User: The target is a bacterial DUF5655 domain-containing protein, possibly just one domain of it, and the design is a 63-residue minibinder.

Target: MSNEDVVDELYSGPKADLRPIHDRVMEMVEVLGEFEIAPKKTYLSLRRKRQFAMVGPATKTRVEVGLNMKGIEPTERLILLPPGGMCNYKVNLTDPEQVDAELIAWMRTAYDSAG

Starting binder: NLLDIPSEQLSPDEQLMQNILRKMQRLRRRLREARDRASRAEIESKIRFYQALLEAAREEMAQ

Folding the sequences together gives this model.
């Protein structure tokens, strides 16, 4: 099963309207450099030597981007997560315009740390 | 022109901008080849997105 087939399933039915947000996140990550995608049941794991991010439809209205990075001050937008999960930060996206320079800076930090 | 400089001679911020410009160049070539309205609209939307990212990156470097 291809990665695109998995994405088609993740963003089907009530979550289909979220696909443009997902596509913007992936378009942004692609400018950072090479990485691998490991599709999961409810999200994509983005990996180099280890996972640096995850992206998936959390609800009918929200895409979650998880990030693995150290030493970044949390904000209202950049939420620090409890230890032991997949990622230590998350960002909630409800609009493709929220895939912006601030998000690319955090994603770039995560990406660089995983290589 | 940033596309003419080898990436190893560029700063990390310049490398990011170069990657964005390369994506835009490929998209513009695809746009010239695309015939149907849906494909053309999708490609144009991606170009606008990358142009906005490029502009944001330039503004941050100017600080």
């Amino acid at each position: 099963m291809s990665n695109e087939d998995v994405v088609d399933e993740l963003y089907s039915g009530p979550k289909a309207d979220l696909r443009p947000i997902h596509d913007r996140v992936m378009e942004m990550v692609e400018v950072l450099g090479e990485f691998e995608i490991a599709p999961k049941k409810t999200y994509l794991s983005l990996r180099r030597k280890r996972q640096f991010a995850m992206v998936g439809p959390a609800t009918k209205t929200r895409v979650e981007v998880g990030l693995n990075m150290k030493g970044i001050e949390p904000t209202e937008r950049l939420i620090l997560l409890p230890p032991g999960g997949m990622c230590n930060y998350k960002v909630n996206l409800t609009d493709p315009e929220q895939v912006d320079a601030e998000l690319i800076a955090w994603m770039r930090t995560a990406y660089d740390s995983a290589g | 022109n940033l596309l003419d400089i080898p990436s190893e001679q560029l700063s990390p911020d310049e490398q990011l901008m170069q990657n964005i410009l390369r994506k835009m160049q490929r998209l513009r070539r695809r746009l010239r080849e695309a015939r149907d309205r849906a494909s053309r609209a999708e490609i144009e939307s991606k170009i606008r997105f990358y142009q906005a990212l490029l502009e944001a990156a330039r503004e941050e470097m100017a600080q």

What is the site like?

Reply: It is mostly helical. The target's M28, V31, L32, V99, A101 and I104 form a nonpolar patch, with R24, E27, E30, E97, D100 and R108 supplying charges. The binder faces it with helices 1 and 2. All structures here are modelled, and every effect on binding is a computational judgment of the interface, not a measurement.

User: Does the binder mutation K46F reduce affinity for the target?

Reply: Yes, predicted affinity decreases. K46, on helix 2, rests against the target's E27, whereas the variant cannot be placed reliably. A rigid ring may be hard to accommodate among its present neighbours.

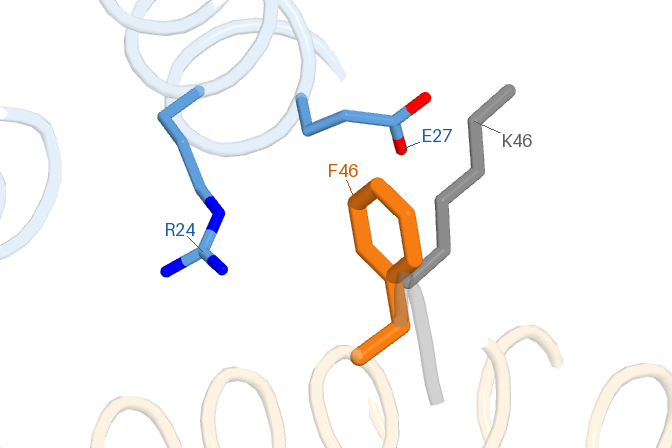
K46F near the target's R24 and E27, with the old side chain gray, the new one orange and target residues blue. Throughout, dashed lines are the polar contacts of just the one model drawn; some don't hold up in repeat predictions, and the text doesn't count them.

User: Compare the I20E variant with the parent sequence, the best design so far. Which binds more tightly?

Reply: The parent is predicted to. I20, on helix 1, lies against the target's V31, and the variant has no dependable pose. Glutamate probably pays a price for shedding water beside a nonpolar surface.

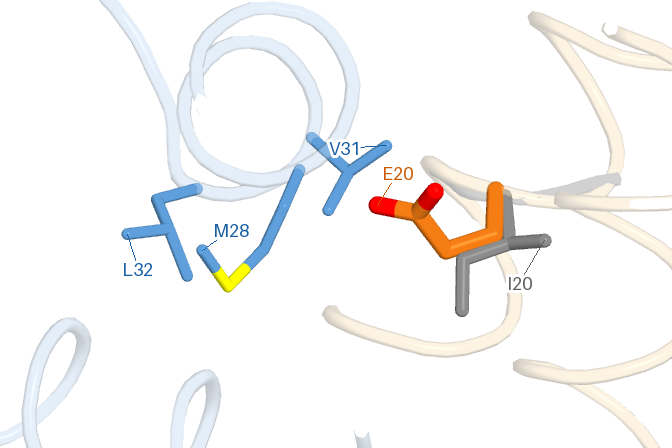
I20E laid onto the parent's pose, with the target's M28, V31 and L32.

User: Would K23W be expected to raise or lower binding?

Reply: Lower it, most likely. K23, on helix 1, lies along the target's E30 and forms a salt bridge with it. The variant's placement is uncertain, plausibly because tryptophan adds bulk and removes the complementary charge.

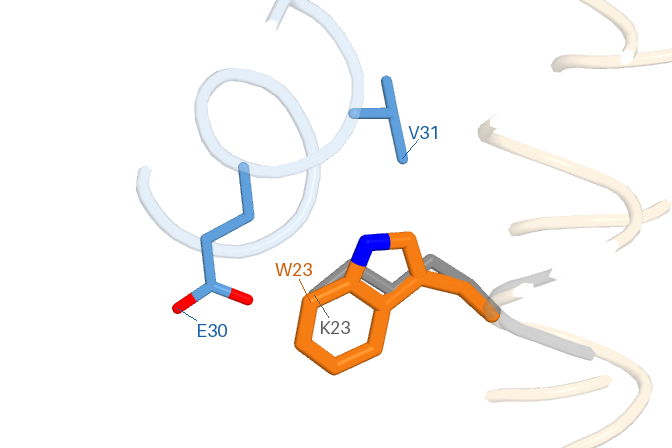
K23W with the target's E30 and V31.

User: In what direction, if any, would D13G move binding?

Reply: Predicted binding stays about level, so the parent is kept. D13, on helix 1, forms a salt bridge with the target's R108. Glycine only grazes that arginine, and the binder's P12 loses its backbone hydrogen bond to it. However, the binder's E60 now pairs with R108, while F49 and L53 reach the target's M28 and I104, respectively, which may compensate.

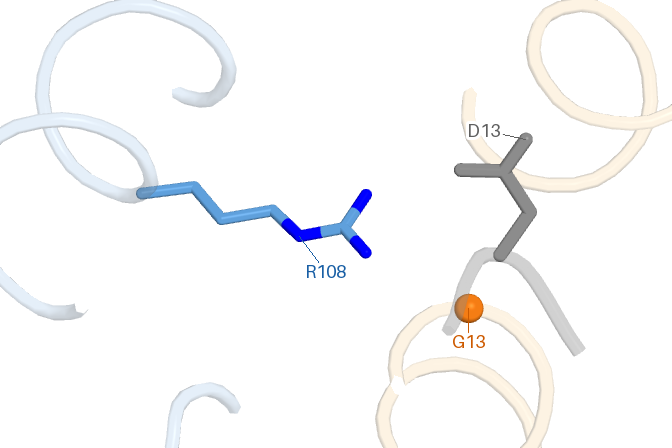
D13G with the target's R108.

User: Do L16D and K23T together reduce affinity?

Reply: Yes, computed affinity falls sharply, and no reliable pose emerges. L16, on helix 1, nestles against the target's V31, I104 and R108. Aspartate brings charge to that largely nonpolar spot, while threonine cannot reproduce K23's salt bridge. Either mutation could be responsible, or both.

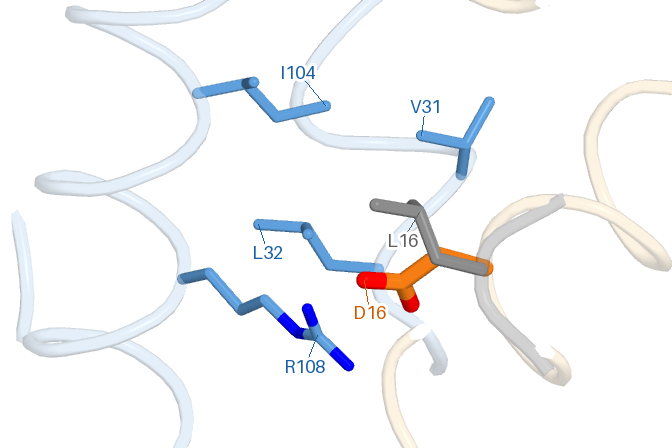
L16D laid onto the parent's pose, with the target's V31, L32, I104 and R108.

User: Which binds more tightly, the L16W variant or the parent?

Reply: The parent, according to the prediction. Tryptophan is hydrophobic too, yet the variant finds no convincing placement. The space leucine occupies between the target's V31, I104 and R108 may not suit a broad ring.

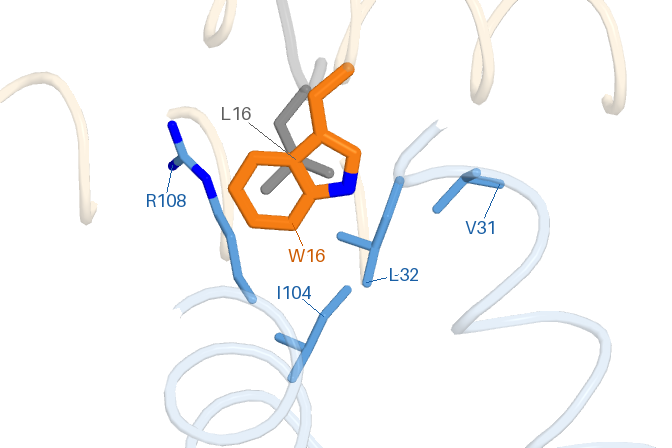
L16W with the target's V31, L32, I104 and R108.

User: Would Y50R raise or lower binding?

Reply: It is expected to lower it. Y50, on helix 2, covers the target's E27 and V31 and hydrogen-bonds to the E27 backbone. Arginine might seem suited to an acidic neighbour, but the pose becomes unreliable, perhaps because it cannot reproduce tyrosine's fit.

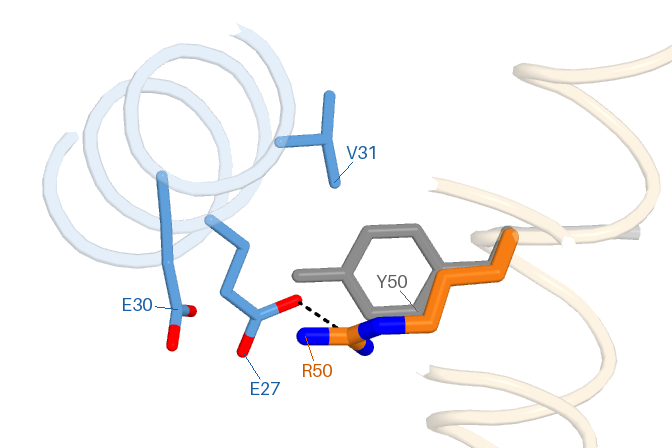
Y50R with the target's E27, E30 and V31.

User: Which way would Y50W move binding?

Reply: Downward, in the prediction, again without a trustworthy pose. Tryptophan keeps an aromatic face but changes its size and the position of the hydrogen-bond donor. Aromatic character alone seems insufficient against the target's E27 and V31.

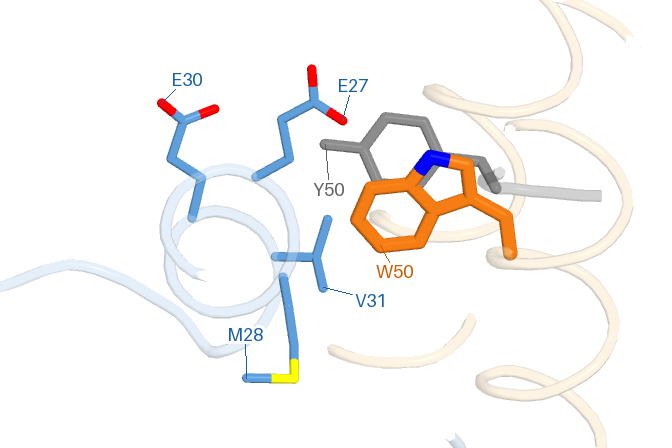
Y50W with the target's E27, M28, E30 and V31.

User: Does F49Y reduce affinity?

Reply: Yes, modelled affinity decreases. F49, on helix 2, sits against the target's R24, E27 and V99, and the variant's position is unresolved. The added hydroxyl may demand room or a polar partner that this spot lacks.

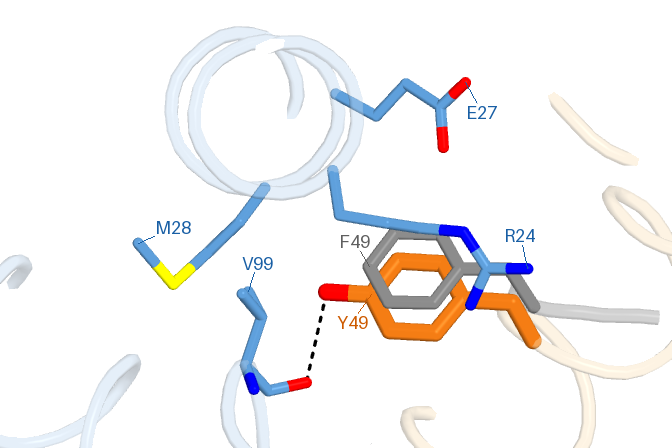
F49Y with the target's R24, E27, M28 and V99.

User: Compare a variant carrying K46F and F49V with the parent. Which binds more tightly?

Reply: The variant, by a large predicted margin, and it becomes the parent sequence. V49 meets the target's M28, D100 and A101 instead of R24, E27 and V99. F46 spreads over R24, E27 and M28, where lysine touched only E27. The binder's K23 adds a salt bridge to E27 and packing on E27 and V31, although P12 loses its hydrogen bond to R108 and Y50 its packing on E27.

Since K46F alone is unfavorable, the gain depends on F49V, alone or in combination. Shrinking position 49 may let helix 2 settle more closely.

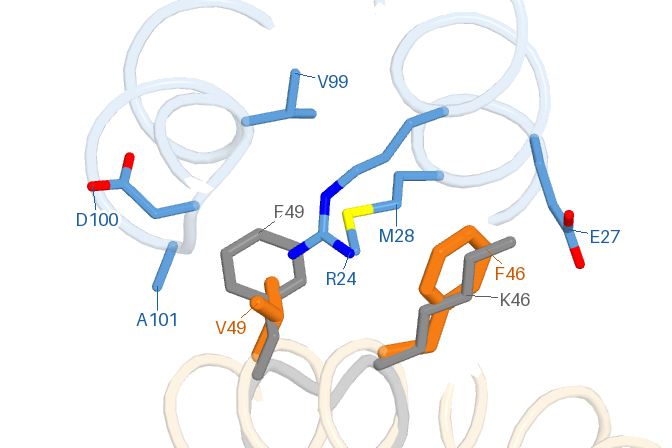
F49V and K46F, with the old binder laid onto the new pose, beside the target's R24, E27, M28, V99, D100 and A101.

User: Relative to this parent, would I20F raise or lower binding?

Reply: It is predicted to lower it greatly. Phenylalanine still touches the target's V31, but the binder's L16 loses that contact, K23 its salt bridge to E30, and Y50 its hydrogen bond to the E27 backbone. The larger ring apparently disturbs its neighbours.

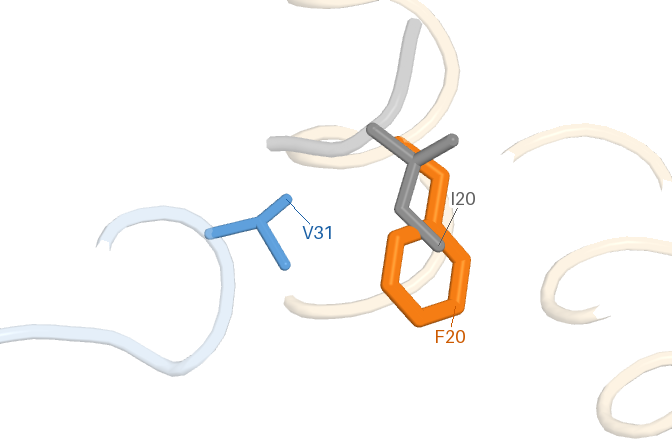
I20F with the target's V31.

User: In what direction would L53H with E60W move binding?

Reply: Steeply downward, by prediction, with no credible pose. Both sit on helix 2, where L53 covers the target's A101 and I104 and E60 pairs with R108. Histidine brings a polar ring to a nonpolar surface and tryptophan removes the charge, but their effects cannot be separated.

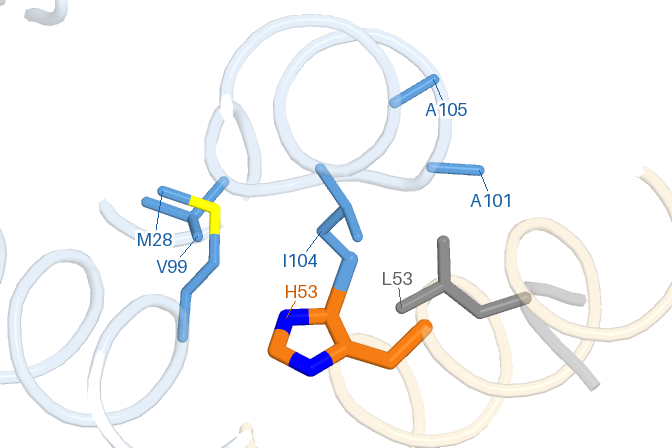
L53H with the target's M28, V99, A101, I104 and A105.

User: Does F46S reduce affinity?

Reply: No, predicted affinity increases, and this variant becomes the parent. Serine trades the ring's packing on the target's R24, E27 and M28 for a hydrogen bond to R24. The binder's K23 swaps packing on E27 for a hydrogen bond to its backbone, while the binder's R30 and Y50 lose their salt bridge and hydrogen bond, respectively, to E27. A small polar group seems to suit this charged edge, and the ring is evidently dispensable.

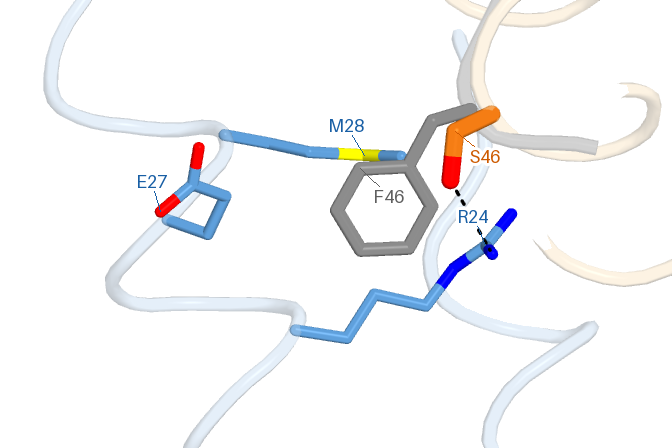
F46S with the target's R24, E27 and M28.

User: Which binds more tightly, the S45N variant or the parent?

Reply: The parent, by a wide computed margin. S45, on helix 2, hydrogen-bonds to the target's R24, whereas asparagine only brushes R24 and E97. The binder's Y50 gains a hydrogen bond to the M28 backbone, but K23 loses its own to E27, and L16 and L53 lose contact with L32 and A101, respectively. The longer side chain probably upsets a close fit.

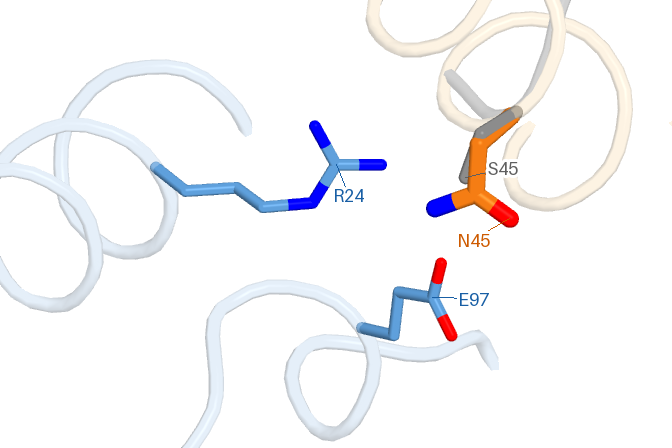
S45N with the target's R24 and E97.

User: Would L16M raise or lower binding?

Reply: The prediction is that it raises it, so the mutation joins the parent sequence. Leucine here touches the target's V31, L32 and R108, while methionine keeps just L32 and R108. The contacts do not explain the gain, though a flexible, unbranched chain may fit with less strain.

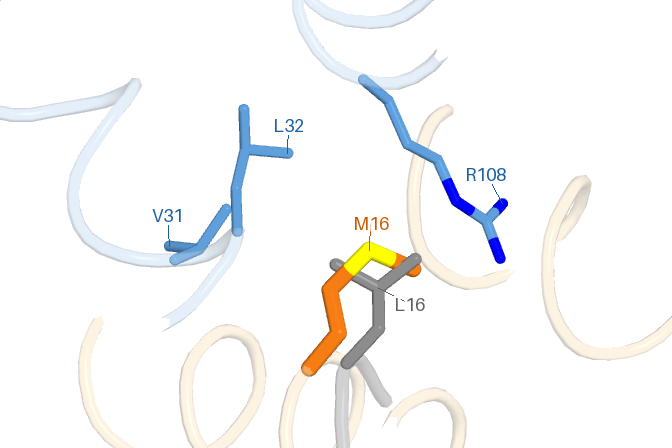
L16M with the target's V31, L32 and R108.

User: Which way would L53W move binding?

Reply: Far downward, in the prediction. Leucine sits on the target's A101 and I104. Tryptophan reaches R24, E27, M28 and I104 and hydrogen-bonds to the V99 backbone, but the binder shifts. Its M16 moves from R108 to V31, V49 meets R24, and Y50 hydrogen-bonds to E27, while K23 loses its salt bridge to E27 and S45 its hydrogen bond to R24. The ring seems to win contacts by displacing a better arrangement.

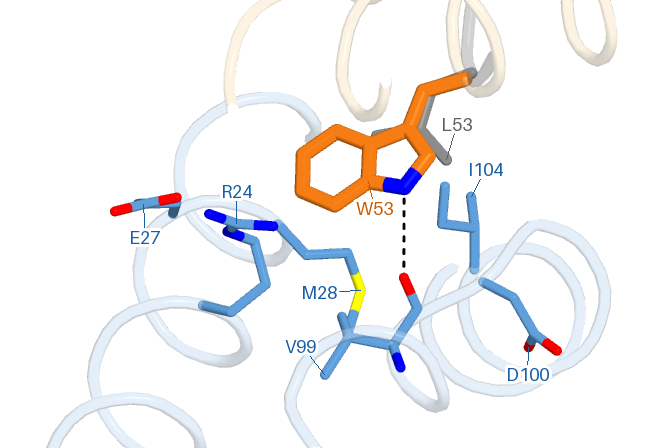
L53W, with the old binder laid onto the new pose, beside the target's R24, E27, M28, V99, D100 and I104.

User: Which design is best overall?

Reply: The one carrying L16M, K46S and F49V. Its modelled interface is confident, and it is predicted to bind far better than the start.

Final binder: NLLDIPSEQLSPDEQMMQNILRKMQRLRRRLREARDRASRAEIESSIRVYQALLEAAREEMAQ

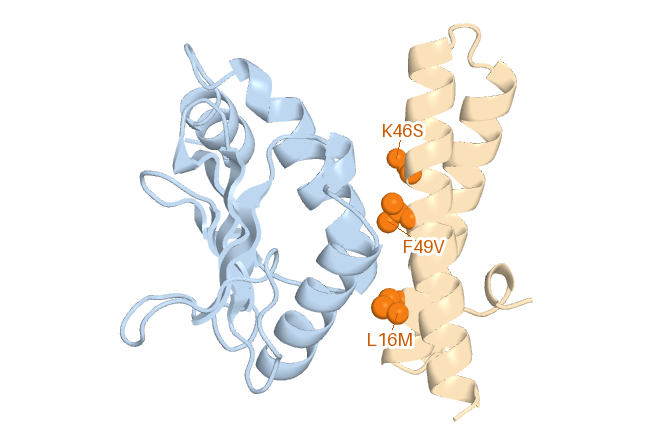
The final complex, with the target pale blue, the binder pale orange and side chains that differ from the start as orange spheres.

User: What does this target want from a binder?

Reply: The predictions favor modestly sized nonpolar side chains over the hydrophobic patch: binder M16 against the target's L32 and R108, I20 on V31, V49 on M28 and A101, and L53 on A101 and I104. Tyrosine is preferred at 50, covering M28 and V31.

Around the edge, they favor small hydrogen-bonding serines at 45 and 46 facing the target's R24, and lysine at 23 pairing with E27 and E30. The binder's N19 hydrogen-bonds to the V31 backbone, though no variant tests it. D13 and E60 pair with R108, but D13 appears dispensable in the starting design.

They disfavor bulky rings at 16, 20, 23, 49 and 53, charge at 20, arginine or tryptophan at 50, and asparagine at 45. Above all, they favor side chains that fit without dislodging their neighbours.